# Tuning a nanobody against a Chloroflexota response regulatory domain

The target is a response regulatory domain-containing protein from Chloroflexota, possibly just one domain of it: MVAWNSSGANKMQNILVISKDEEMLNVWTTFFREKNYQVICEKNPNEGLQTSRLLTPALIIIDLDLSQSEYLEFCRQIRSTTNGSILVLASKNNESDISNYYQVGADELITKPVNPMAVLIKAITRLARQEWITPRKEVVQVHV

The binder is a nanobody, which starts as: EVQLVESGGGLVQAGGSLRLSCVASGISLENNFLAWYRQPPGNERDWVATIFLGATVHADSVKGRFTVSRDNAKNTLYLQMNSLEPEDTATYYCWDFERDIWGQGTLVTVSS

Co-folded model of the target and the binder:
């Protein structure tokens, strides 16, 4: 079960970034590609959702300007497509907002404005944790 | 041994311009994540802009007015600040992510 349906996604870790912020996209993709990750960028939420279904990415960064109700629903939809880590960037995050995002399946909520490096630190930590949880031999066999 | 030194701060009228410099010694800035932060009086440090290789990103509050850049030959990070507003009054710091090193800061005061 695990190796077949996850092999393509785990063989080379896919990172999906869903954002309309061209500067942020450029910094993040420059960093991830320099570190030899595959990065796919989508600006449209619907296309992001479709890409997540197809690739089941190990990490998804969501940086959209949606109403809170729309954002929470989108996060719920993304969660249903992958077991990967979901990092959400949003403004005006109080304790109630944080709880709401966790309940729909986000793994991290990051308050904007934020240095893109802070997002990258969390992303790398999440990607490393995924490899640590998966047995090394299985991960190597699946990834190769 | 590794130091970052900011300069170029001062008093400027609203609408004016300043260029801040951050000179590095003991380290090359060429391939580092570098950022500008600012600390308004009595407040926390806020992110302003980041540069990595050829990519730059600016906080929304300064986008279009401030521009981060780097001159590798001079080993210097710049922040060009245009259309300054009183809300831009702060001590400005440069930051090197890989070494977690901050400069001492340069004060910018924007009068109305």
């Amino acid at each position: 079960m695990v190796a077949w349906n996850s092999s393509g996604a785990n063989k080379m870790q896919n990172i999906l970034v869903i954002s309309k912020d061209e500067e942020m996209l450029n910094v993040w993709t420059t960093f991830f590609r320099e570190k030899n990750y595959q990065v796919i960028c989508e600006k449209n939420p619907n296309e992001g959702l479709q890409t997540s279904r197809l690739l089941t990415p190990a990490l998804i960064i969501i940086d959209l300007d949606l109403s809170q109700s729309e954002y929470l629903e989108f996060c719920r939809q993304i969660r249903s497509t992958t077991n990967g880590s979901i990092l959400v960037l949003a403004s005006k995050n109080n304790e109630s907002d944080i709880s709401n995002y966790y309940q729909v399946g986000a793994d991290e909520l990051i308050t904007k404005p934020v240095n893109p490096m802070a997002v990258l630190i969390k992303a790398i930590t999440r990607l490393a944790r995924q490899e640590w949880i998966t047995p090394r031999k299985e991960v190597v066999q699946v990834h190769v | 041994e590794v130091q970052l030194v900011e300069s170029g701060g001062g008093l400027v009228q609203a609408g004016g311009s300043l260029r801040l410099s951050c000179v590095a010694s003991g380290i090359s800035l060429e391939n580092n994540f570098l950022a500008w932060y600012r600390q308004p009086p009595g407040n926390e440090r806020d992110w302003v802009a980041t540069i990595f290789l050829g990519a730059t990103v600016h906080a929304d509050s300064v986008k279009g007015r401030f521009t981060v850049s780097r001159d590798n030959a001079k080993n210097t990070l710049y922040l060009q600040m245009n259309s300054l507003e009183p809300e831009d009054t702060a001590t400005y710091y440069c930051w090197d992510f890989e070494r977690d090193i901050w400069g001492q800061g340069t004060l910018v005061t924007v009068s109305s």

Residues are numbered sequentially along each chain, not by an antibody scheme. Every structure and binding outcome here is computed rather than measured.

The site on the target has two parts. One is a helix carrying Glu23, Met24, Asn26, Val27, Thr30 and Phe31, with Asp21 just before it. The other runs from a loop (Pro113, Val114, Asn115) into a helix bearing Pro116, Met117, Leu120 and Ile121. The nanobody lays CDR2 along the first part, while Phe33 of CDR1, Phe97 of CDR3 and the framework's Tyr37 and Trp47 reach the second.

Each trial applies substitutions to the parent, meaning the best design so far.

## Trial 1: F33Y+T50I+A55L

Were the binder to take on F33Y+T50I+A55L, the predicted result would be a large loss of binding. No reliable complex emerges, so only the parent's contacts offer clues. Phe33 rests on the target's Val27, Phe31, Met117 and Leu120, a greasy patch that may not welcome a hydroxyl. In CDR2, Thr50 hydrogen-bonds to target Asn115, which an isoleucine side chain cannot do, and leucine may crowd the spot where Ala55 meets target Asn26 and Val27.

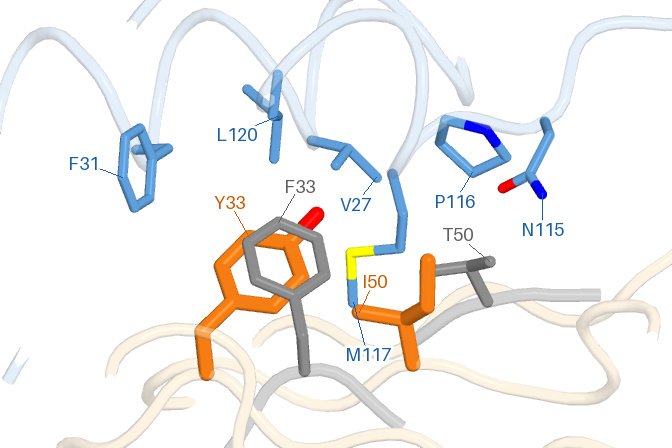
F33Y and T50I, with old side chains in gray, new ones in orange, and target residues including Val27, Phe31, Asn115 and Met117 in blue. Here and below, any dashes link polar atoms that lie close in one sampled model; only those that persist from model to model count as bonds in the text.

## Trial 2: F52L+T56G+F97W

The F52L+T56G+F97W variant is expected to bind far more weakly than the parent. Its placement is also uncertain. Leucine removes the CDR2 ring that lies against target Thr30 and Phe31, while tryptophan puts a bigger ring where Phe97 meets target Met117 and Ile121. Either could spoil the fit. Thr56 only grazes the target, though glycine there could loosen the loop.

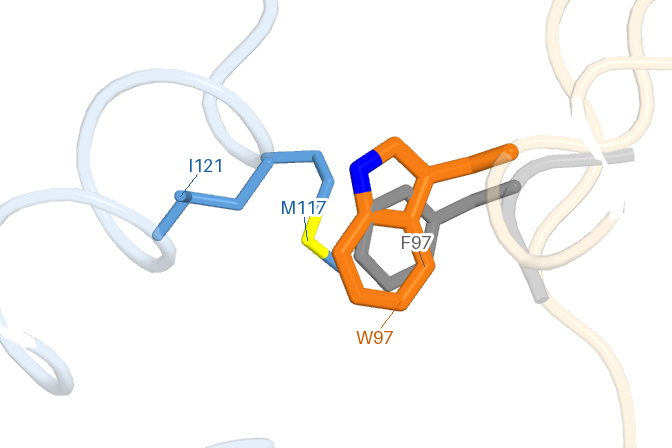
F97W near target Met117 and Ile121, with the variant overlaid on the parent's pose.

## Trial 3: F33M+L53S+F97K

On this prediction, F33M+L53S+F97K would make binding much weaker. The nanobody settles in a different orientation. Its Met33 keeps target Val27 and Met117 and adds Pro116, but loses Phe31 and Leu120. Ser53 has no stable contact, whereas Leu53 leaned on target Thr30. Lys97 leaves the hydrophobic patch to touch target Pro116 and form a salt bridge with Glu23, which apparently cannot repay the lost packing.

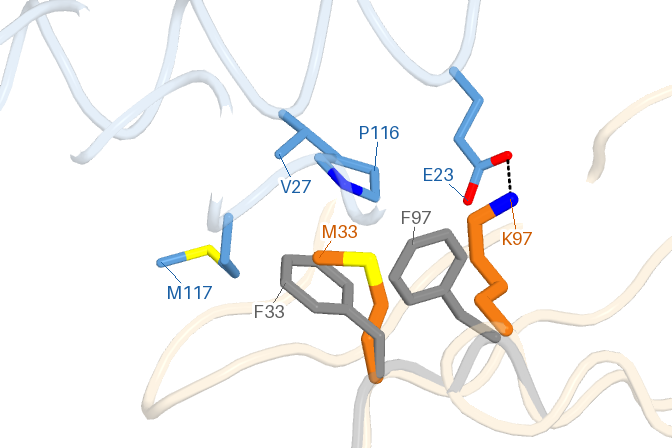
F33M and F97K with target Glu23, Val27, Pro116 and Met117, the parent overlaid on the variant's pose.

## Trial 4: F33R+T50S+F97M

With F33R+T50S+F97M in place, the target is expected to be engaged far less well than by the parent. The model finds no convincing arrangement. Arginine brings a charge to Phe33's nonpolar surroundings, a plausible cause. Serine at 50 retains a hydroxyl and methionine at 97 stays hydrophobic, so both look milder, but their effects cannot be separated.

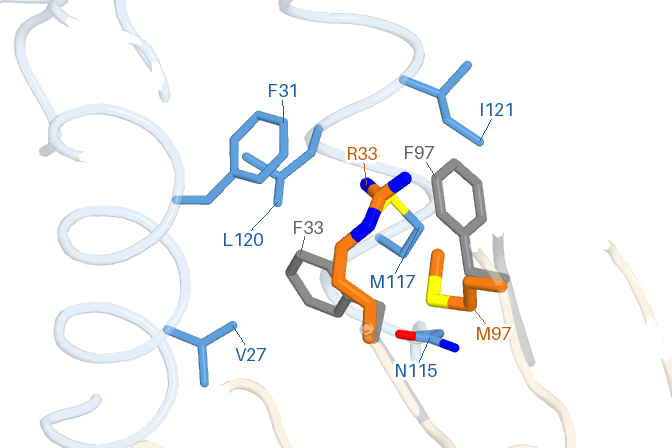
F33R and F97M near target Val27, Phe31, Met117, Leu120 and Ile121, with the variant overlaid on the parent's pose.

## Trial 5: F52D+H58R

Versus the parent, F52D+H58R is predicted to bind far worse. The variant cannot be placed with confidence. Aspartate swaps the ring against target Thr30 and Phe31 for a small charged group that prefers water. His58, also in CDR2, holds target Glu23 through both backbone and side-chain hydrogen bonds. Arginine could complement that acid in charge, but may be too long to preserve the geometry.

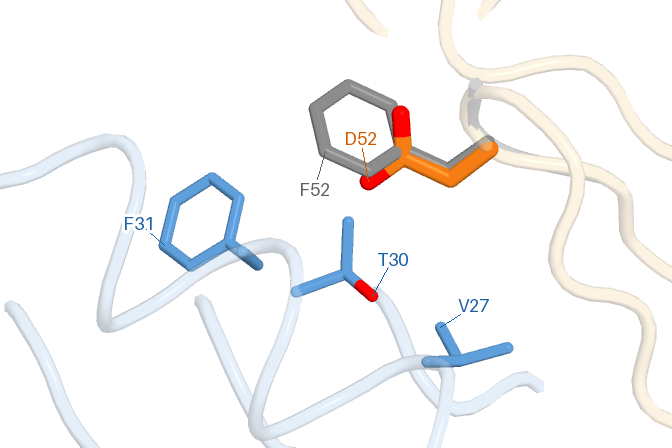
F52D near target Val27, Thr30 and Phe31, with the variant overlaid on the parent's pose.

## Trial 6: T50S+T56G+V57T

Were the binder to take on T50S+T56G+V57T, the model would expect a loss of binding. The drop is clear but not drastic, and most contacts survive. Ser50 still hydrogen-bonds to target Asn115 and touches Pro116, Gly56 remains marginal, and Thr57 occupies Val57's place among target Glu23, Met24, Val27 and Pro116.

Elsewhere, the binder's Phe33 gains target Pro116, while its framework Lys63 loses a salt bridge to target Glu23. That loss may matter, as may putting a hydroxyl in valine's largely nonpolar niche.

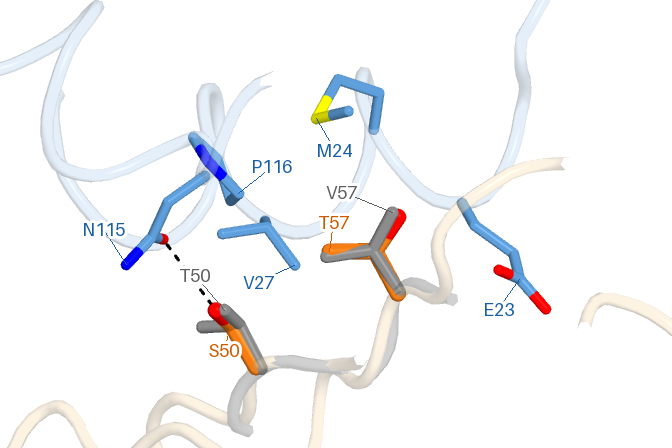
V57T and T50S with target Glu23, Met24, Val27, Asn115 and Pro116.

## Trial 7: F33S+F97L

The F33S+F97L variant is predicted to show much weaker binding than the parent. No dependable binding mode appears. Both rings that cover target Met117 go at once. Leucine is at least hydrophobic, but serine is small and polar, and is unlikely to span the gap from target Val27 to Leu120 as Phe33 does.

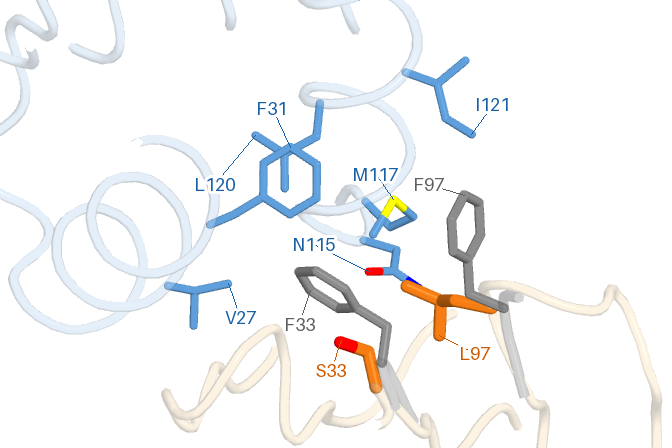
F97L and F33S near target Val27, Phe31, Met117, Leu120 and Ile121, with the variant overlaid on the parent's pose.

## Trial 8: T50M+T56H

On this prediction, T50M+T56H would make binding far weaker. The binder's Met50 touches target Pro116 and Met117 but gives up the hydrogen bond to Asn115. His56, like the threonine before it, only brushes target Glu23 and Val27.

The neighbors shift too: binder Trp47 loses target Met24, and binder Val57 loses target Pro116. In exchange, binder Ala55 reaches target Thr30 and binder Glu98 pairs with target Lys35. A reasonable reading is that the long methionine both removes a polar anchor and disturbs the packing around it.

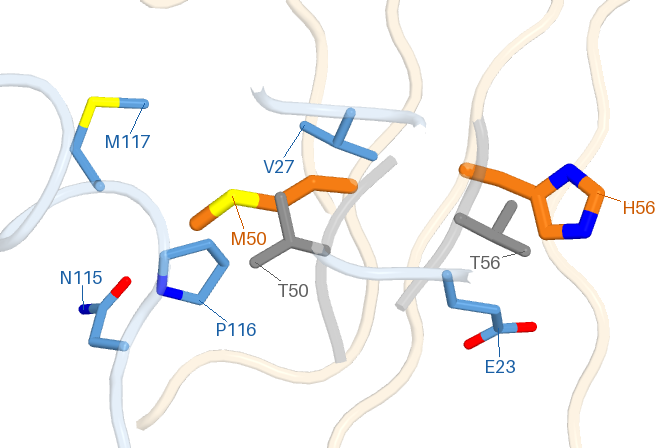
T50M and T56H with target Glu23, Val27, Asn115, Pro116 and Met117.

## Trial 9: A35I+A55V+F97Y

With A35I+A55V+F97Y in place, the modelled hold on the target is much poorer than the parent's. The binder docks differently. In CDR1, Ala35 was just within reach of target Asn115, and Ile35 now meets Met117. Val55 leaves target Asn26 and Val27 for Phe31, Glu34 and Lys35, farther along the helix. Tyr97 keeps target Ile121 but trades Met117 for Ala118. Three enlarged side chains may simply not fit the original arrangement.

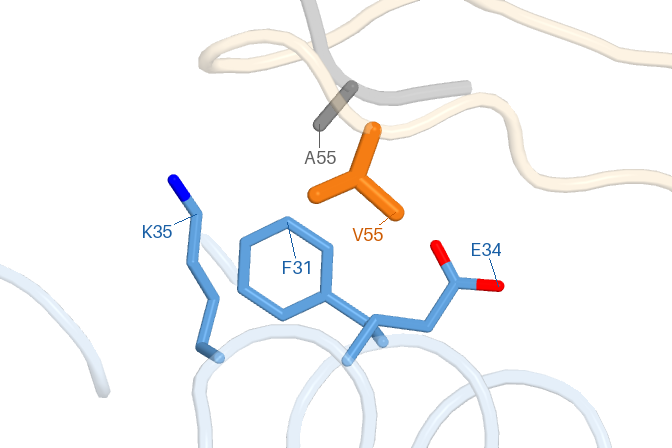
A55V with target Phe31, Glu34 and Lys35, the parent overlaid on the variant's pose.

## Trial 10: F52Y+T56H+F97I

Versus the parent, F52Y+T56H+F97I is predicted to bind better. Tyr52 preserves the aromatic contact with target Thr30 and Phe31, His56 stays peripheral, and Ile97 keeps target Met117 while letting go of Ile121.

These contacts do not explain the gain, and no single substitution can claim it. They do suggest that position 97 needs no ring, and that T50M was the likelier problem in trial 8. This variant becomes the parent.

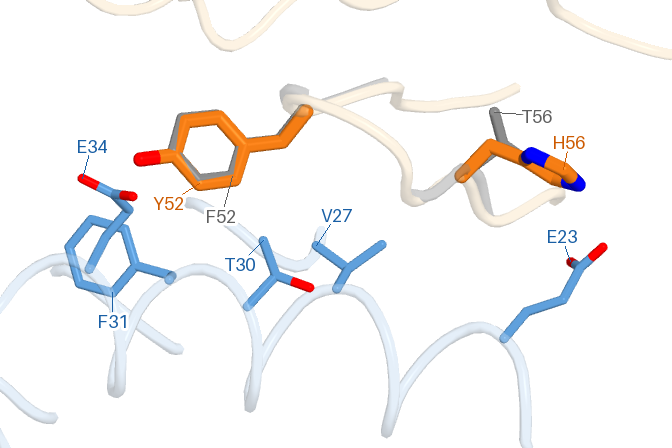
F52Y and T56H with target Glu23, Val27, Thr30, Phe31 and Glu34.

## Trial 11: F33K+G54D+H56T

Were the new parent to take on F33K+G54D+H56T, the computed result would be a steep loss of binding. Lys33 still touches target Phe31 and Met117 but misses Val27 and Leu120, and it brings a charge to the hydrophobic patch. In CDR2, Asp54 makes no lasting contact where glycine skimmed target Asn26. Restoring Thr56 leaves its faint contacts unchanged. The reduced coverage at 33 is the most visible suspect.

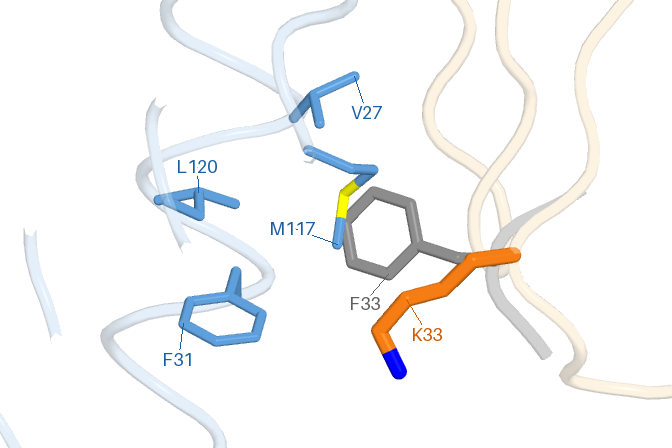
F33K with target Val27, Phe31, Met117 and Leu120.

## Trial 12: T50Q+V57E

The T50Q+V57E variant is expected to bind much more weakly than the parent. The model cannot settle on a complex. Glutamine can form hydrogen bonds, but may overshoot target Asn115, which the shorter threonine already reaches. Glutamate at 57 would sit against the target's nonpolar Met24, Val27 and Pro116 and beside its acidic Glu23, risking both buried charge and repulsion.

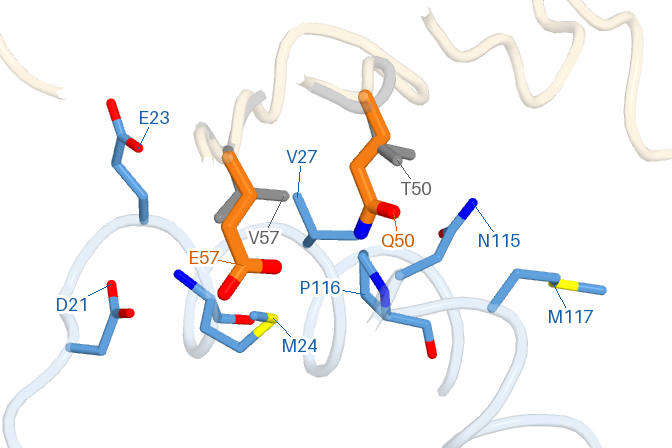
V57E and T50Q near target Glu23, Met24, Val27, Asn115 and Pro116, with the variant overlaid on the parent's pose.

## Trial 13: F33L+A35V

On this prediction, F33L+A35V would weaken binding greatly. Like lysine before it, the binder's Leu33 retains target Phe31 and Met117 but loses Val27 and Leu120. Val35 finds no consistent partner. Since leucine is uncharged, this hints that position 33 needs the breadth of a ring as well as hydrophobicity, although the extra bulk at 35 could share the blame.

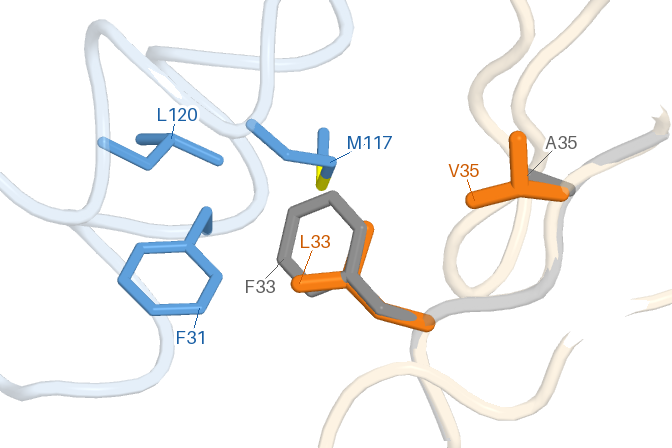
F33L and A35V with target Phe31, Met117 and Leu120, the parent overlaid on the variant's pose.

## Trial 14: Y52L+V57K+H58K

With Y52L+V57K+H58K in place, the target is predicted to be engaged far worse than by the parent. No trustworthy structure of the pair results. Two lysines might seem a good match for target Asp21 and Glu23. However, one displaces the well-packed Val57 and the other replaces the histidine that hydrogen-bonds to Glu23, while Y52L removes a ring. Charge complementarity seems unable to offset those changes.

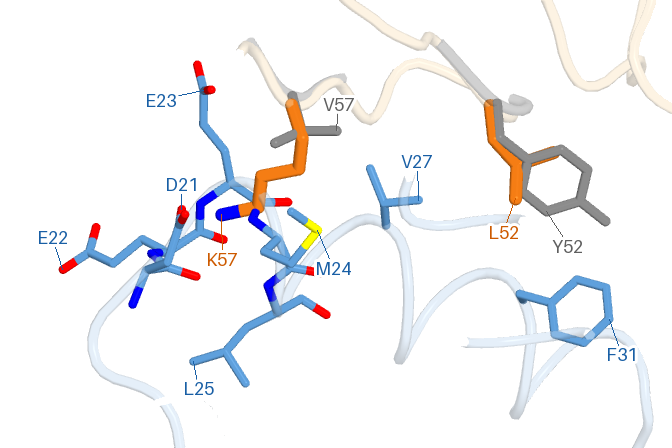
V57K and Y52L near target Asp21, Glu23, Met24, Val27 and Phe31, with the variant overlaid on the parent's pose.

## Trial 15: G54K+I97G

Versus the parent, G54K+I97G binds better in the model. Lys54 has no persistent target contact, so it gives up glycine's slight touch on Asn26. Gly97 only grazes target Met117, but the binder's Trp95, also in CDR3, now packs against that methionine. Binder Trp47 also picks up target Pro113.

Removing the side chain at 97 may let Trp95 move in, though a contribution from Lys54 cannot be excluded. Both substitutions carry forward into the new parent.

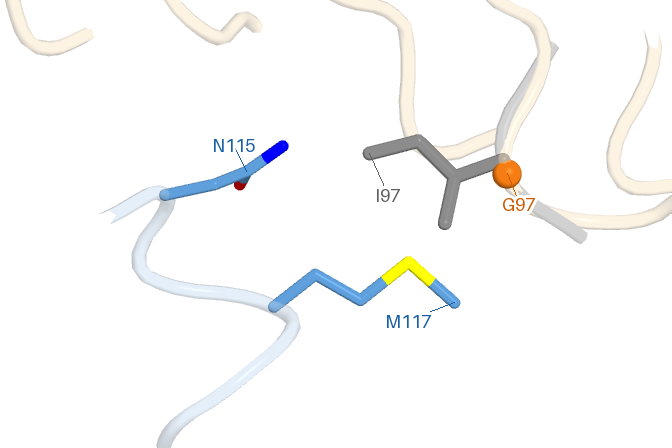
I97G with target Asn115 and Met117.

## Trial 16: Y52L+L53P

Were the binder to take on Y52L+L53P, a major loss of binding would be expected. Its position on the target becomes uncertain. Both original residues rest on target Thr30, and Tyr52 also meets Phe31. Leucine again removes the ring, while proline restricts the backbone and could reshape CDR2.

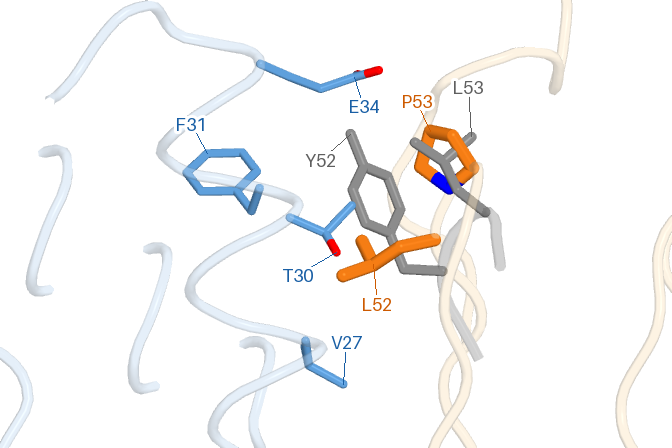
Y52L and L53P near target Val27, Thr30, Phe31 and Glu34.

## Trial 17: F33Y+Y52D+G97S

The F33Y+Y52D+G97S variant is predicted to show far weaker binding than the parent. There is no credible complex to inspect. Tyr33 would add a hydroxyl to the hydrophobic patch, and Asp52 would put a charge beside target Phe31. Both residues appeared in earlier variants that fared badly. Serine at 97 is a small change whose own effect is hidden by the others.

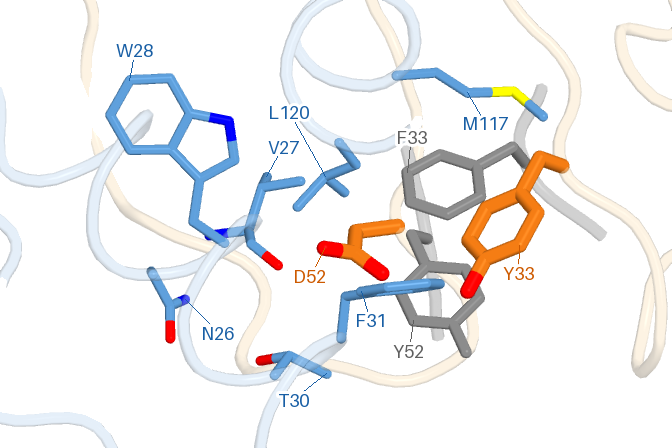
F33Y and Y52D near target Val27, Thr30, Phe31, Met117 and Leu120, with the variant overlaid on the parent's pose.

## The best design

The best design comes from trial 15 and differs from the start by F52Y+G54K+T56H+F97G. It is predicted to bind better than the starting nanobody, with a confidently modelled interface.

Its sequence is: EVQLVESGGGLVQAGGSLRLSCVASGISLENNFLAWYRQPPGNERDWVATIYLKAHVHADSVKGRFTVSRDNAKNTLYLQMNSLEPEDTATYYCWDGERDIWGQGTLVTVSS

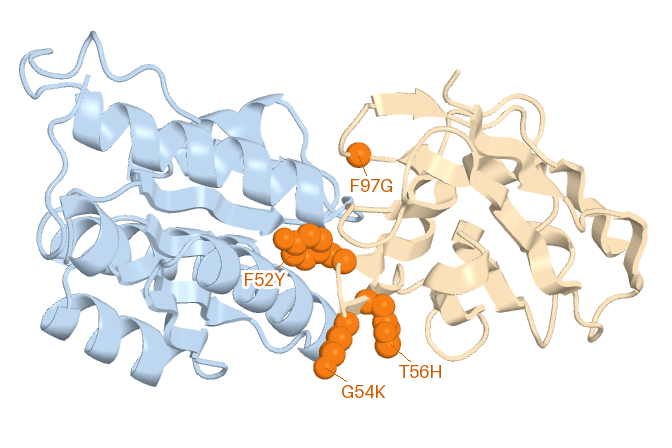
The final complex, with the target in pale blue, the binder in pale orange, and side chains that differ from the start as orange spheres.

## What this target wants

Because substitutions always came in groups, the preferences at each position are inferences.

The predictions favor aromatic cover for the target's hydrophobic patch. Keep binder Phe33 across target Val27, Phe31, Met117 and Leu120, as every variant that replaced it fared much worse, even with tyrosine. Binder position 52 suits phenylalanine or tyrosine against target Thr30 and Phe31, with Leu53 alongside. Framework Trp47 covers the target from Pro113 to Pro116.

They also favor compact side chains at close quarters: alanine at binder positions 35 and 55, and nonpolar valine at 57. The polar anchors are binder Tyr37 and Thr50 on target Asn115, binder His58 on target Glu23, and binder Lys63 on target Asp21 and Glu23. Binder Asp60 sits near the like-charged target Asp21, but no trial tests changing it.

There is more freedom at the edges. Binder positions 54 and 56 accept lysine and histidine, and 97 can shrink to glycine, with Trp95 covering target Met117. The predictions argue against charges at binder positions 33, 52 and 57, losing the ring at 33 or 52, long basic residues at 58, and extra bulk at 35, 50 or 55.